Researcher: The target is the transcriptional repressor DicA from Oligella urethralis.
Target sequence: MYYLAMDTLSNRIKLKLEERGFKQVDLANATGVSTAAVNKWITGNTKNLKSENLIAISKFLDVSIQWLVTGKDNPIPIWPFKKVSTEDLNSLPPDALQDIEDFVLFKLSRLKSKD
Starting binder sequence: SEALRKRIIQNIENNIEFAEIIIQMKPDPDIEEDDDEATKAAKRAEAATPSPAQIQLVKEIKQQIRQNIKMLLSL

A model of the two together, with the target as the first chain:
């Protein structure tokens, strides 16, 4: 029961309102809609919100739109190298750093042309 | 790098799901009982038409997918 409650847009909105200590009227004011509309979002199985409202809700609750609609989020990008640290790069002489930069730029240019 | 590749693939999948949900999201038309049939049809058509906010959001998600693919291919 609680497990399924986390699976909907309505329940994620409700969860964040409670977590941040906001009332439904606070969300209504932030989004420019009636409290009746907010109550419908929170109590219904709401899957059909205007994108403008999604954007406003996400900003007010300080969550990503993606998490709000899917329950999933993209992780913050991590350092892409497993065997190379920032200290390793910083220890390289300038000519080696230039070679690495040139190779990265080369790879990026190939990806852009394949778009 | 296998763990990173798997994470990037998961991000691509999540962004595809995100885009699909946004594209399929269609708000109910704001139809009133005393609207004539032409007005009801216009309101239904407006509700089915992607808004500028929806178009921009889908464009941004597609850009994110492109960036995810770029990172994956650079591994």
């Amino acid at each position: 029961m609680y497990y399924l409650a986390m699976d909907t847009l309505s329940n994620r909105i409700k969860l964040k309102l409670e977590e941040r200590g906001f009332k439904q009227v606070d969300l209504a004011n932030a989004t420019g809609v009636s409290t009746a509309a907010v109550n419908k979002w929170i109590t219904g199985n709401t899957k059909n919100l205007k994108s403008e409202n999604l954007i406003a809700i996400s900003k007010f609750l300080d969550v990503s739109i993606q998490w709000l609609v899917t329950g999933k989020d993209n992780p913050i990008p991590i350092w892409p190298f497993k065997k190379v640290s920032t200290e390793d790069l910083n220890s390289l002489p300038p000519d080696a750093l230039q070679d690495i930069e040139d190779f990265v730029l080369f790879k990026l240019s190939r990806l852009k042309s394949k778009d | 790098s296998e763990a990173l590749r798997k994470r990037i693939i998961q991000n691509i999948e999540n962004n595809i799901e995100f885009a699909e949900i946004i594209i399929q999201m269609k708000p109910d038309p704001d139809i009133e009982e005393d609207d004539d049939e032409a007005t009801k049809a216009a309101k239904r058509a407006e509700a089915a038409t992607p808004s500028p906010a929806q178009i921009q959001l889908v464009k941004e998600i597609k850009q994110q997918i492109r960036q995810n693919i770029k990172m994956l291919l650079s591994l």
All structures and binding effects discussed here are computed predictions, not laboratory measurements. The starting design is the first reference. What happens with histidine in place of Leu4, glutamate in place of Asp28 and leucine in place of Ala53?

Modeller: Predicted binding is much weaker, so the starting design remains the reference. In it, Leu4 in the binder's first helix and Asp28 in the following loop have no steady target contact, while Ala53 in the third helix sits against the target's Glu52. The new design has no reliably predicted placement, so its contacts can't be compared. One possible reason is that leucine is too bulky for the spot that small Ala53 fills, but the three mutations aren't separated.

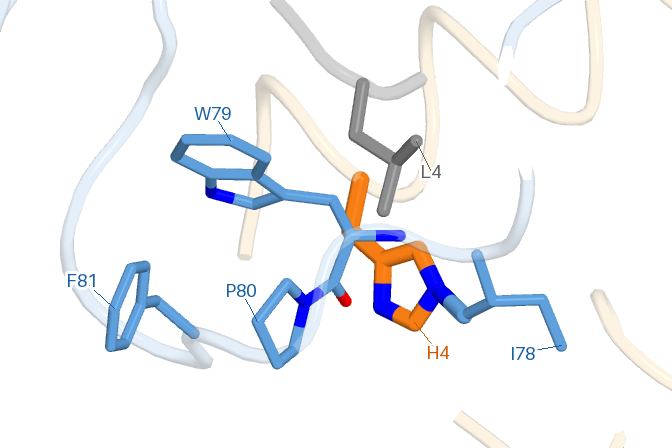
Histidine in place of the binder's Leu4, near the target's Ile78, Trp79, Pro80 and Phe81; the old side chain is gray, the new one orange and the target's residues blue. The close-ups each come from a single predicted structure, whose polar contacts are dashed; some don't hold up in repeat predictions, and the text doesn't count them.

Researcher: Against the same reference, what about proline in place of Leu4 and isoleucine in place of Gln64, in the third helix?

Modeller: This design is expected to be a weaker binder, and the reference is kept. Neither position has a steady target contact before or after. The binder shifts, though, and two first-helix contacts disappear: Asn15's hydrogen bond to the target's Gln66 and Glu17's packing against Thr70. Proline is a poor fit inside a helix, which may be what disturbs the first one.

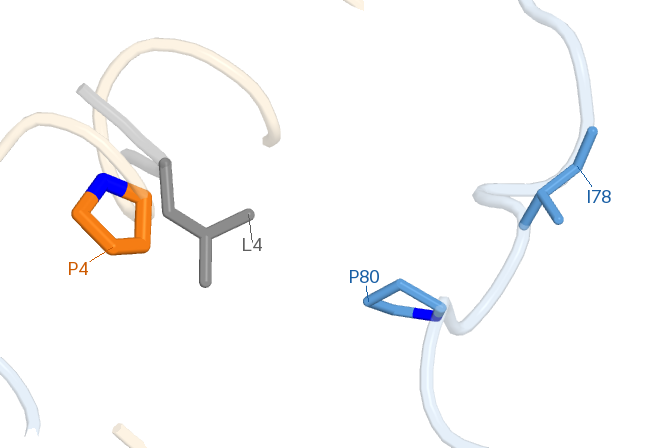
Proline in place of the binder's Leu4, with the target's Ile78 and Pro80.

Researcher: And serine in place of Asn14 together with glutamine in place of Glu17, both in the first helix?

Modeller: The pair is strongly disfavored by the calculation, and the reference stands. Asn14 rests on the target's Lys72, and its backbone hydrogen-bonds to Gln66. Glu17 forms a salt bridge with the same Lys72 and touches Thr70. With both mutations, the model no longer settles on a trustworthy pose. Glutamine has no charge to pair with the lysine, a likely part of the loss, though serine's share is unknown.

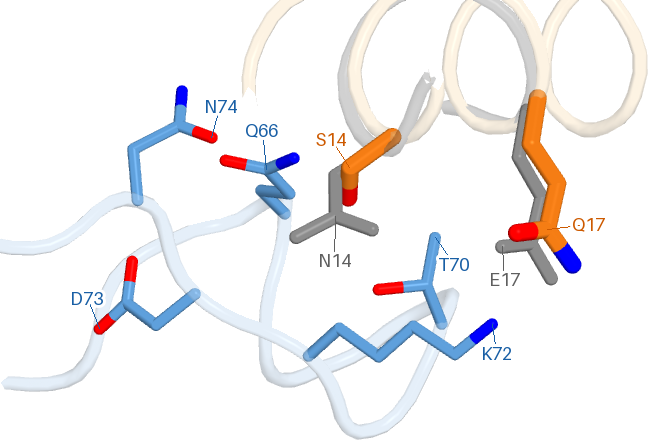
Serine in place of Asn14 and glutamine in place of Glu17, laid onto the earlier design's pose, with the target's Gln66, Thr70, Lys72, Asp73 and Asn74.

Researcher: What does the calculation give for glutamine in place of Asn14, aspartate in place of Ile21 and isoleucine in place of Leu75?

Modeller: Affinity is expected to be greatly reduced, so the reference is unchanged. Ile21, in the first helix, lies against the target's Val69 and Thr70; Leu75, at the chain's end, has no steady contact. Again the placement is too uncertain to read. Aspartate puts a negative charge where a greasy side chain met Val69, so it is a plausible culprit, but glutamine at 14 could also contribute.

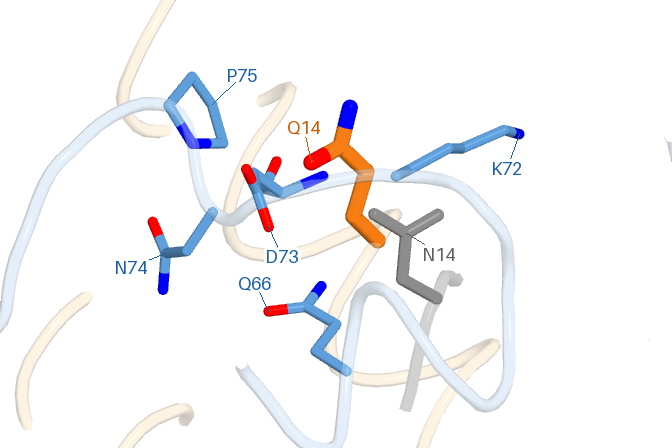
Glutamine in place of Asn14, with the target's Gln66, Lys72, Asp73, Asn74 and Pro75.

Researcher: Now three first-helix mutations: lysine in place of Arg7, leucine in place of Ile8 and methionine in place of Ile21.

Modeller: Predicted binding is stronger, and this design becomes the reference. Arg7 touches only the target's Pro75, whereas Lys7 reaches Pro75 and Ile76. Ile8 has no steady contact, but Leu8 packs against Ile76. Met21 keeps the contacts of Ile21, with Val69 and Thr70. Nearby, Gln10 now meets Pro75 and Ile22 meets Val69. The added contact around Pro75 and Ile76 probably helps, though the three mutations come as a set.

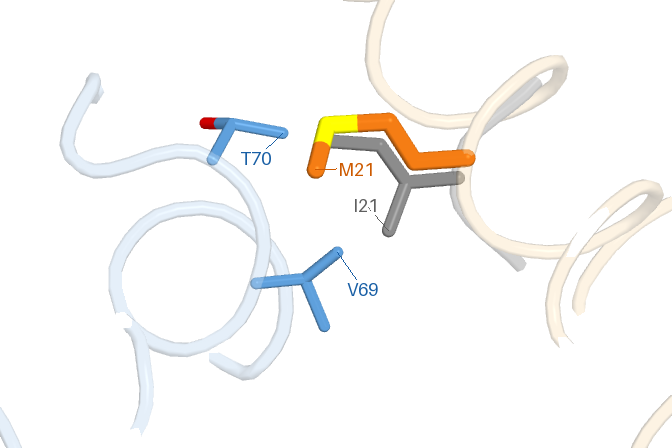
Methionine in place of Ile21, with the old binder laid onto the new pose, beside the target's Val69 and Thr70.

Researcher: From that new reference, what about glutamate in place of Lys7, lysine in place of Met25 and tyrosine in place of Leu57?

Modeller: The result is a much weaker predicted binder, and the reference holds. Met25, in the loop after the first helix, nestles against the target's Asn48 and Leu54; Leu57, in the third helix, covers Ile65. No dependable pose emerges with the mutations in place. A charged lysine suits the neighborhood of Leu54 less well than methionine does, which may matter, but glutamate and tyrosine are equally open to blame.

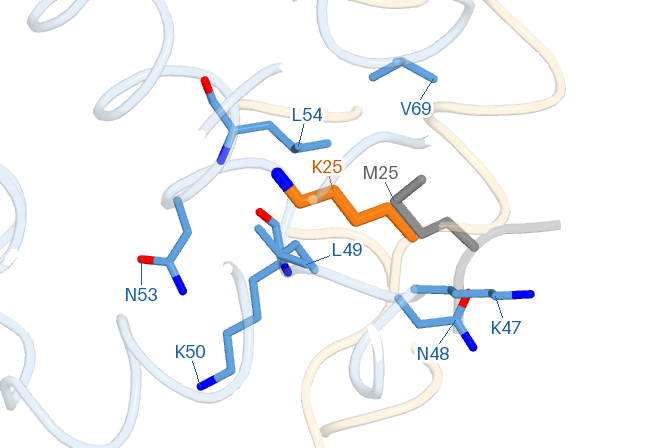
Lysine in place of Met25, laid onto the earlier design's pose, near the target's Lys47, Asn48, Leu49, Lys50, Asn53, Leu54 and Val69.

Researcher: How about asparagine in place of Met21 and histidine in place of Ser51?

Modeller: These mutations are predicted to weaken binding, leaving the reference in place. Asn21 still touches the target's Val69 but loses Thr70. Around it, Phe18 also lets go of Thr70 and Ile22 of Val69. His51, in the loop before the third helix, keeps the hydrogen bond Ser51 makes to Glu52 and even packs on it. The losses gather around position 21, which suggests that polar asparagine is a poorer partner for Val69 than methionine.

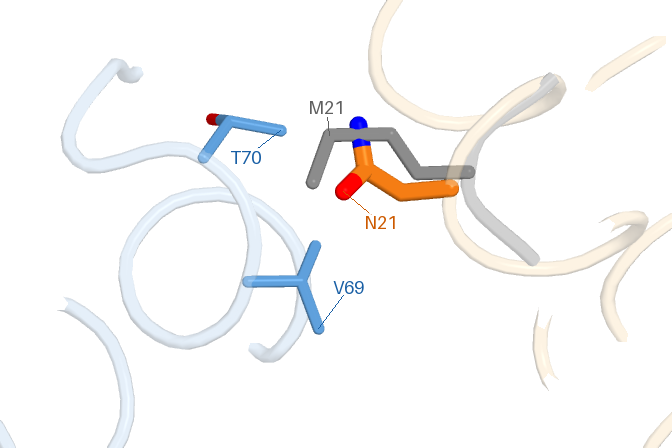
Asparagine in place of Met21, beside the target's Val69 and Thr70.

Researcher: What about aspartate in place of Asn11, tyrosine in place of Leu57 and valine in place of Gln67?

Modeller: The combination is expected to reduce affinity sharply; the reference remains. Asn11, in the first helix, packs on the target's Asn74 and Ile76, and its side chain hydrogen-bonds to the backbone of Ile76. Gln67, in the third helix, has no steady contact. The mutated complex can't be placed with confidence. Aspartate swaps a neutral side chain for a charged one, which may upset that hydrogen bond. Tyrosine at 57 is once more part of a failing group, without being isolated.

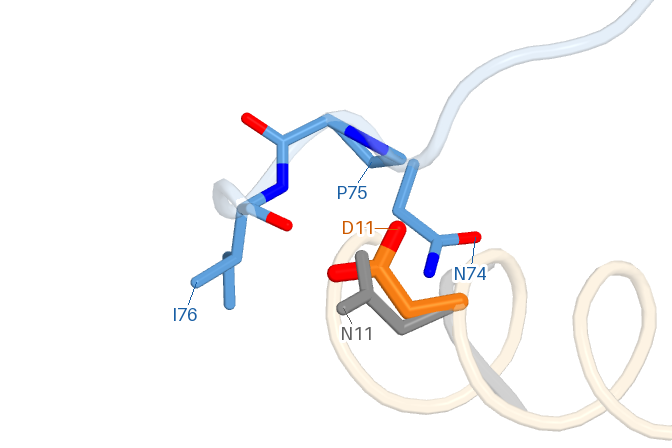
Aspartate in place of Asn11, laid onto the earlier design's pose, with the target's Asn74, Pro75 and Ile76.

Researcher: And arginine in place of Lys7 with histidine in place of Pro27?

Modeller: Predicted binding is far weaker, and the reference is retained. Lys7 covers the target's Pro75 and Ile76, while Pro27, in the loop, leans on Lys50. The prediction gives no firm pose for the pair, so the contacts don't show which mutation does the damage. Both arginine and lysine are positively charged, so charge at position 7 doesn't explain it.

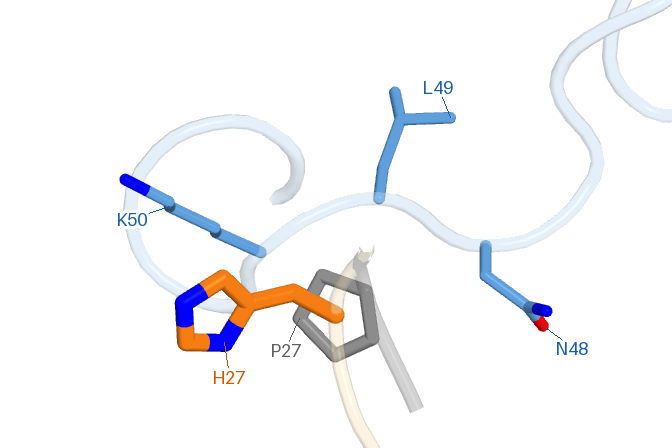
Histidine in place of Pro27, laid onto the earlier design's pose, with the target's Asn48, Leu49 and Lys50.

Researcher: What do isoleucine in place of Asn15 and lysine in place of Ala19 do, both in the first helix?

Modeller: Together they are predicted to strengthen binding, and this design is the new reference. Asn15 hydrogen-bonds to the target's Gln66 and Asn74; Ile15 gives up both bonds and packs on Asn74 instead. Position 19 has no steady contact with either residue. Pro27 gains a contact with Leu49. Two hydrogen bonds for one packing contact doesn't look like a gain, so the contacts alone don't explain the improvement.

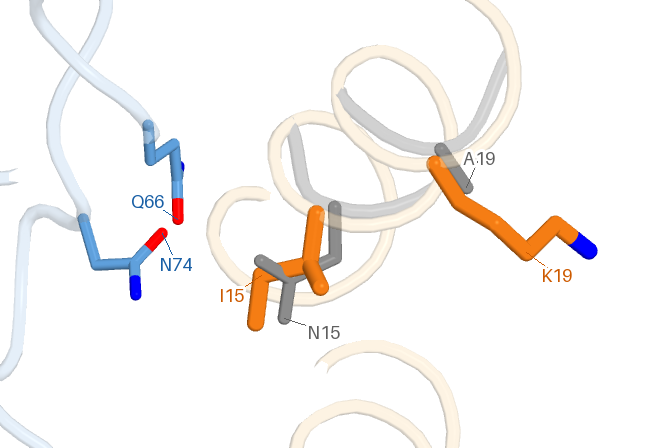
Isoleucine in place of Asn15 and lysine in place of Ala19, near the target's Gln66 and Asn74.

Researcher: Starting from that design, what about methionine in place of Leu4 and tryptophan in place of Phe18?

Modeller: The calculation strongly disfavors this design, so the reference stays. Leu4 now packs on the target's Ile76, and Met4 loses that contact. Trp18 still touches everything Phe18 does: Ile65, Gln66, Val69 and Thr70. Yet the binder shifts, and Pro27 leaves Leu49. Tryptophan is larger than phenylalanine, and making room for it may cause the shift.

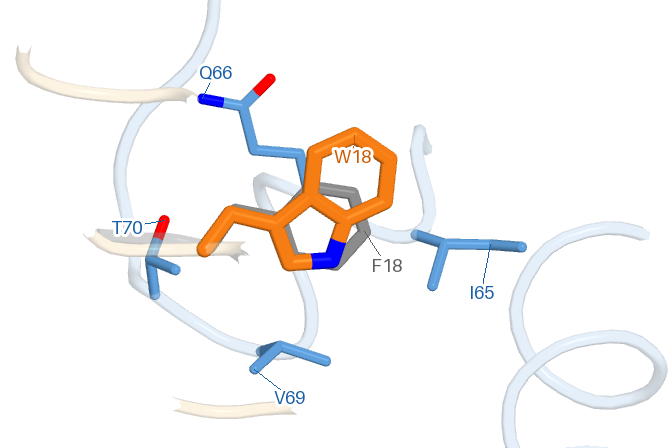
Tryptophan in place of Phe18, with the old binder laid onto the new pose, beside the target's Ile65, Gln66, Val69 and Thr70.

Researcher: Then valine in place of Ala53 and aspartate in place of Asn68, both in the third helix?

Modeller: A much weaker binder is expected, and the reference is kept. Locally little seems wrong: Val53 holds on to the target's Glu52 and adds Ser51, and Asp68 still packs on Ile78 as Asn68 does. The losses are in the first helix, where Lys7 and Gln10 both leave Pro75 and Asn11 loses its hydrogen bond to the backbone of Ile76. The contacts don't show how the mutations cause this.

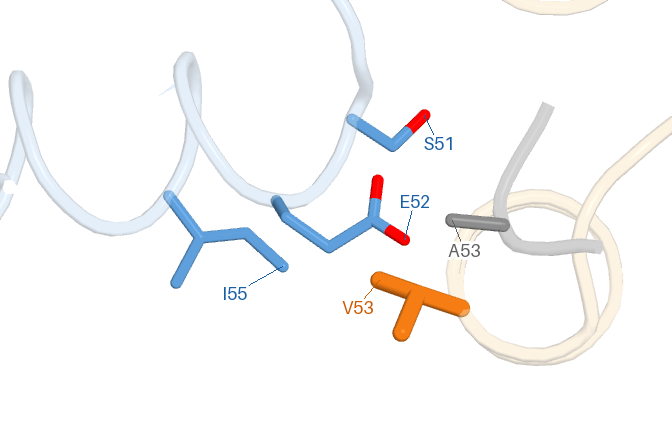
Valine in place of Ala53, with the target's Ser51, Glu52 and Ile55.

Researcher: What about methionine in place of Gln10, valine in place of Ile15 and methionine in place of Lys26?

Modeller: Predicted binding is weaker, so the reference doesn't move. Met10 keeps Gln10's contact with the target's Pro75. Val15 only grazes Gln66 and Asn74, where Ile15 packs properly on Asn74. In the loop, the backbone hydrogen bond from Lys26 to Asn48 gives way to a faint touch from Met26. Valine is smaller than isoleucine and may simply fill less space, but the change at 26 could matter as much.

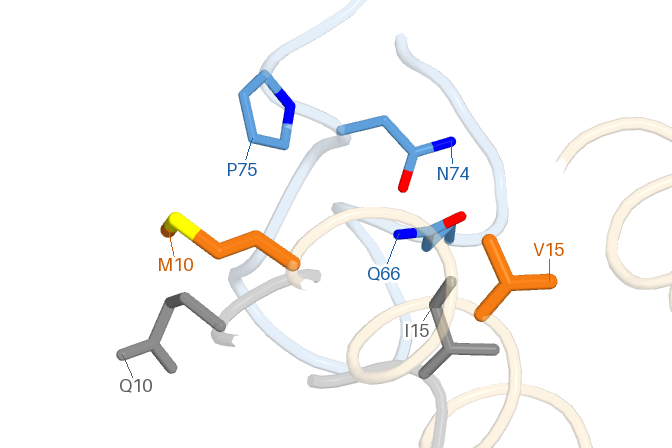
Valine in place of Ile15 and methionine in place of Gln10, with the target's Gln66, Asn74 and Pro75.

Researcher: And methionine in place of Ile15, tyrosine in place of Lys26 and asparagine in place of Leu57?

Modeller: Affinity is expected to fall steeply, and the reference survives. The model finds no convincing placement, so the fate of each contact is unknown. Leu57 packs on the target's Ile65, and polar asparagine is a weaker match for that greasy residue, a reasonable suspicion that the other two mutations leave unproven.

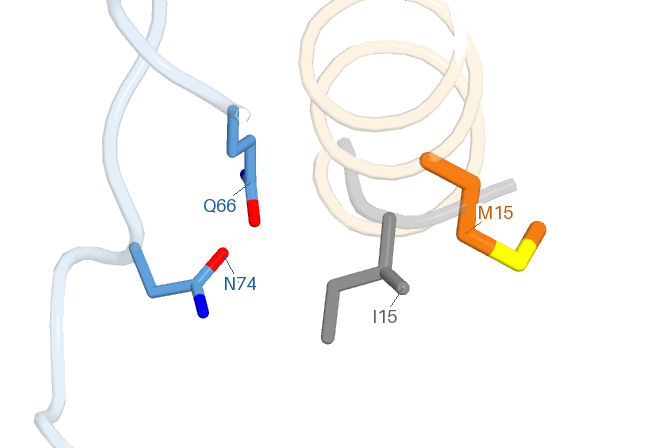
Methionine in place of Ile15, laid onto the earlier design's pose, with the target's Gln66 and Asn74.

Researcher: How does methionine in place of Lys7 fare alongside leucine in place of Asn68?

Modeller: Much worse than the reference, which stays: predicted binding is far weaker. Met7 has only a marginal contact with the target's Ile76 and none with Pro75, and Leu68 loses Ile78. Further along the first helix, Gln10 leaves Pro75, and the side chains of Asn11 and Asn14 lose their hydrogen bonds to the backbones of Ile76 and Asp73. Greasiness alone evidently doesn't secure a contact at either position.

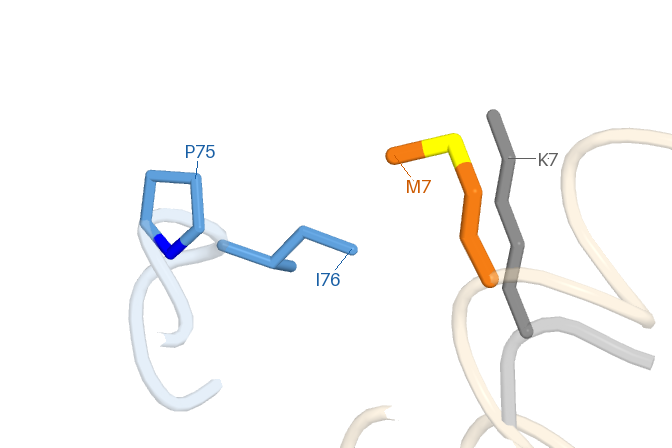
Methionine in place of Lys7, with the target's Pro75 and Ile76.

Researcher: What about arginine in place of Lys7, isoleucine in place of Leu8 and lysine in place of Gln54?

Modeller: This design is predicted to bind more weakly, and the reference is unchanged. The first two mutations restore the starting residues. Arg7 just brushes the target's Ile76 and misses Pro75, while Ile8 loses Ile76 altogether. Position 54, in the third helix, has the same slight contact with Ser51 either way. Leucine and isoleucine are equally greasy, so side-chain shape, rather than polarity, may decide the contact at 8.

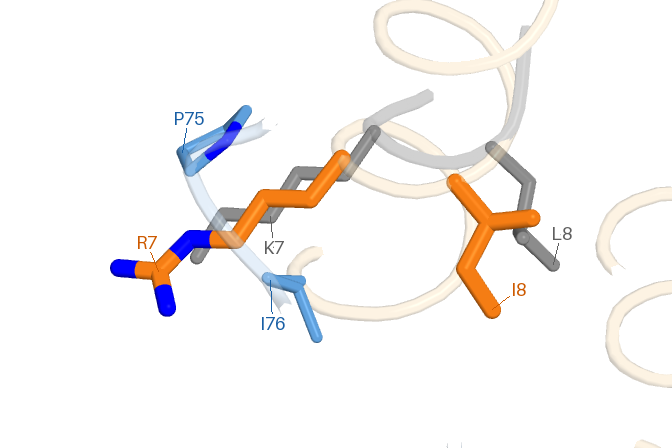
Arginine in place of Lys7 and isoleucine in place of Leu8, beside the target's Pro75 and Ile76.

Researcher: And asparagine in place of Ile15, histidine in place of Gln24 and tryptophan in place of Met25?

Modeller: Binding is predicted to be much weaker, so the reference stands. Asn15 trades packing on the target's Asn74 for a hydrogen bond to it, and His24 loses a slight contact with Asn48. Trp25 keeps Met25's contacts with Asn48, Leu54 and Val69, then adds Leu9 and a side-chain hydrogen bond to the backbone of Leu49. The binder shifts: Asn11, Asn14 and Asp28 gain contacts, while Pro27 loses Leu49. More contacts, then, don't guarantee stronger predicted binding; tryptophan's bulk may force the shift.

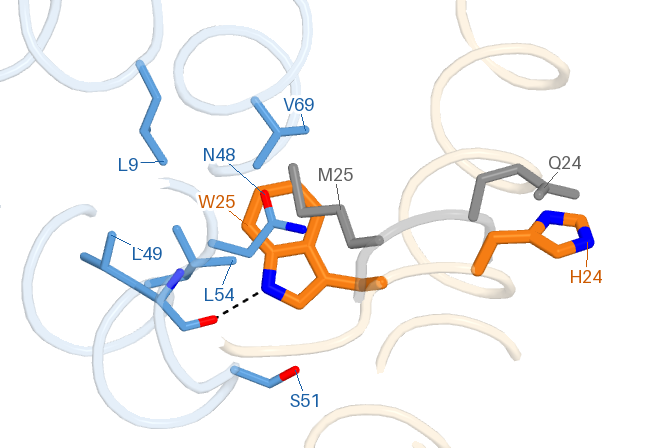
Tryptophan in place of Met25 and histidine in place of Gln24, with the old binder laid onto the new pose, near the target's Leu9, Asn48, Leu49, Ser51, Leu54 and Val69.

Researcher: Which design is the overall best, and how does it differ from the start?

Modeller: It is the reference set by isoleucine at 15 and lysine at 19, which also carries Lys7, Leu8 and Met21. It is predicted to bind far more strongly than the starting design, with a confidently modelled interface.
Final binder sequence: SEALRKKLIQNIENIIEFKEMIIQMKPDPDIEEDDDEATKAAKRAEAATPSPAQIQLVKEIKQQIRQNIKMLLSL

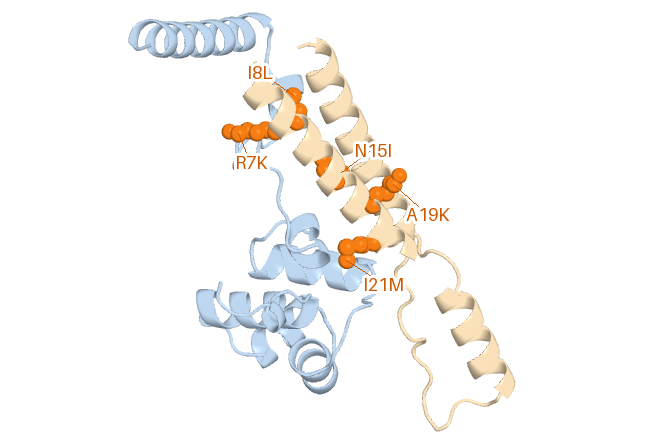
The whole final complex, with the target pale blue, the binder pale orange and the side chains that differ from the start shown as orange spheres.

Researcher: So what does this target want from a binder?

Modeller: The predictions favor a first helix that does most of the work. Near its start, Leu4, Lys7 and Leu8 cover the target's Ile76, with Lys7 and Gln10 also on Pro75. Lysine is the best residue tried at 7; arginine, glutamate and methionine all appear in weaker designs. Asn11 and Asn14 supply polar side chains that bond to the target's backbone, and Glu17 offers a negative charge to Lys72.

Further along, Phe18 and Met21 want to stay greasy against Val69 and Thr70. Both polar replacements at 21 come with weaker predicted binding. At 15, isoleucine is favored over asparagine, valine and methionine, though always alongside other mutations.

In the loop, Met25 suits the patch formed by Asn48, Leu54 and Val69, Pro27 rests on Leu49 and Lys50, and Asp28 pairs with Lys40. In the third helix, small Ala53 sits by Glu52, Leu57 covers Ile65 and Asn68 meets Ile78.

What to avoid, as far as grouped mutations can tell: charge in the greasy patches, loss of the charge at 17, and extra bulk at 18, 25 or 53.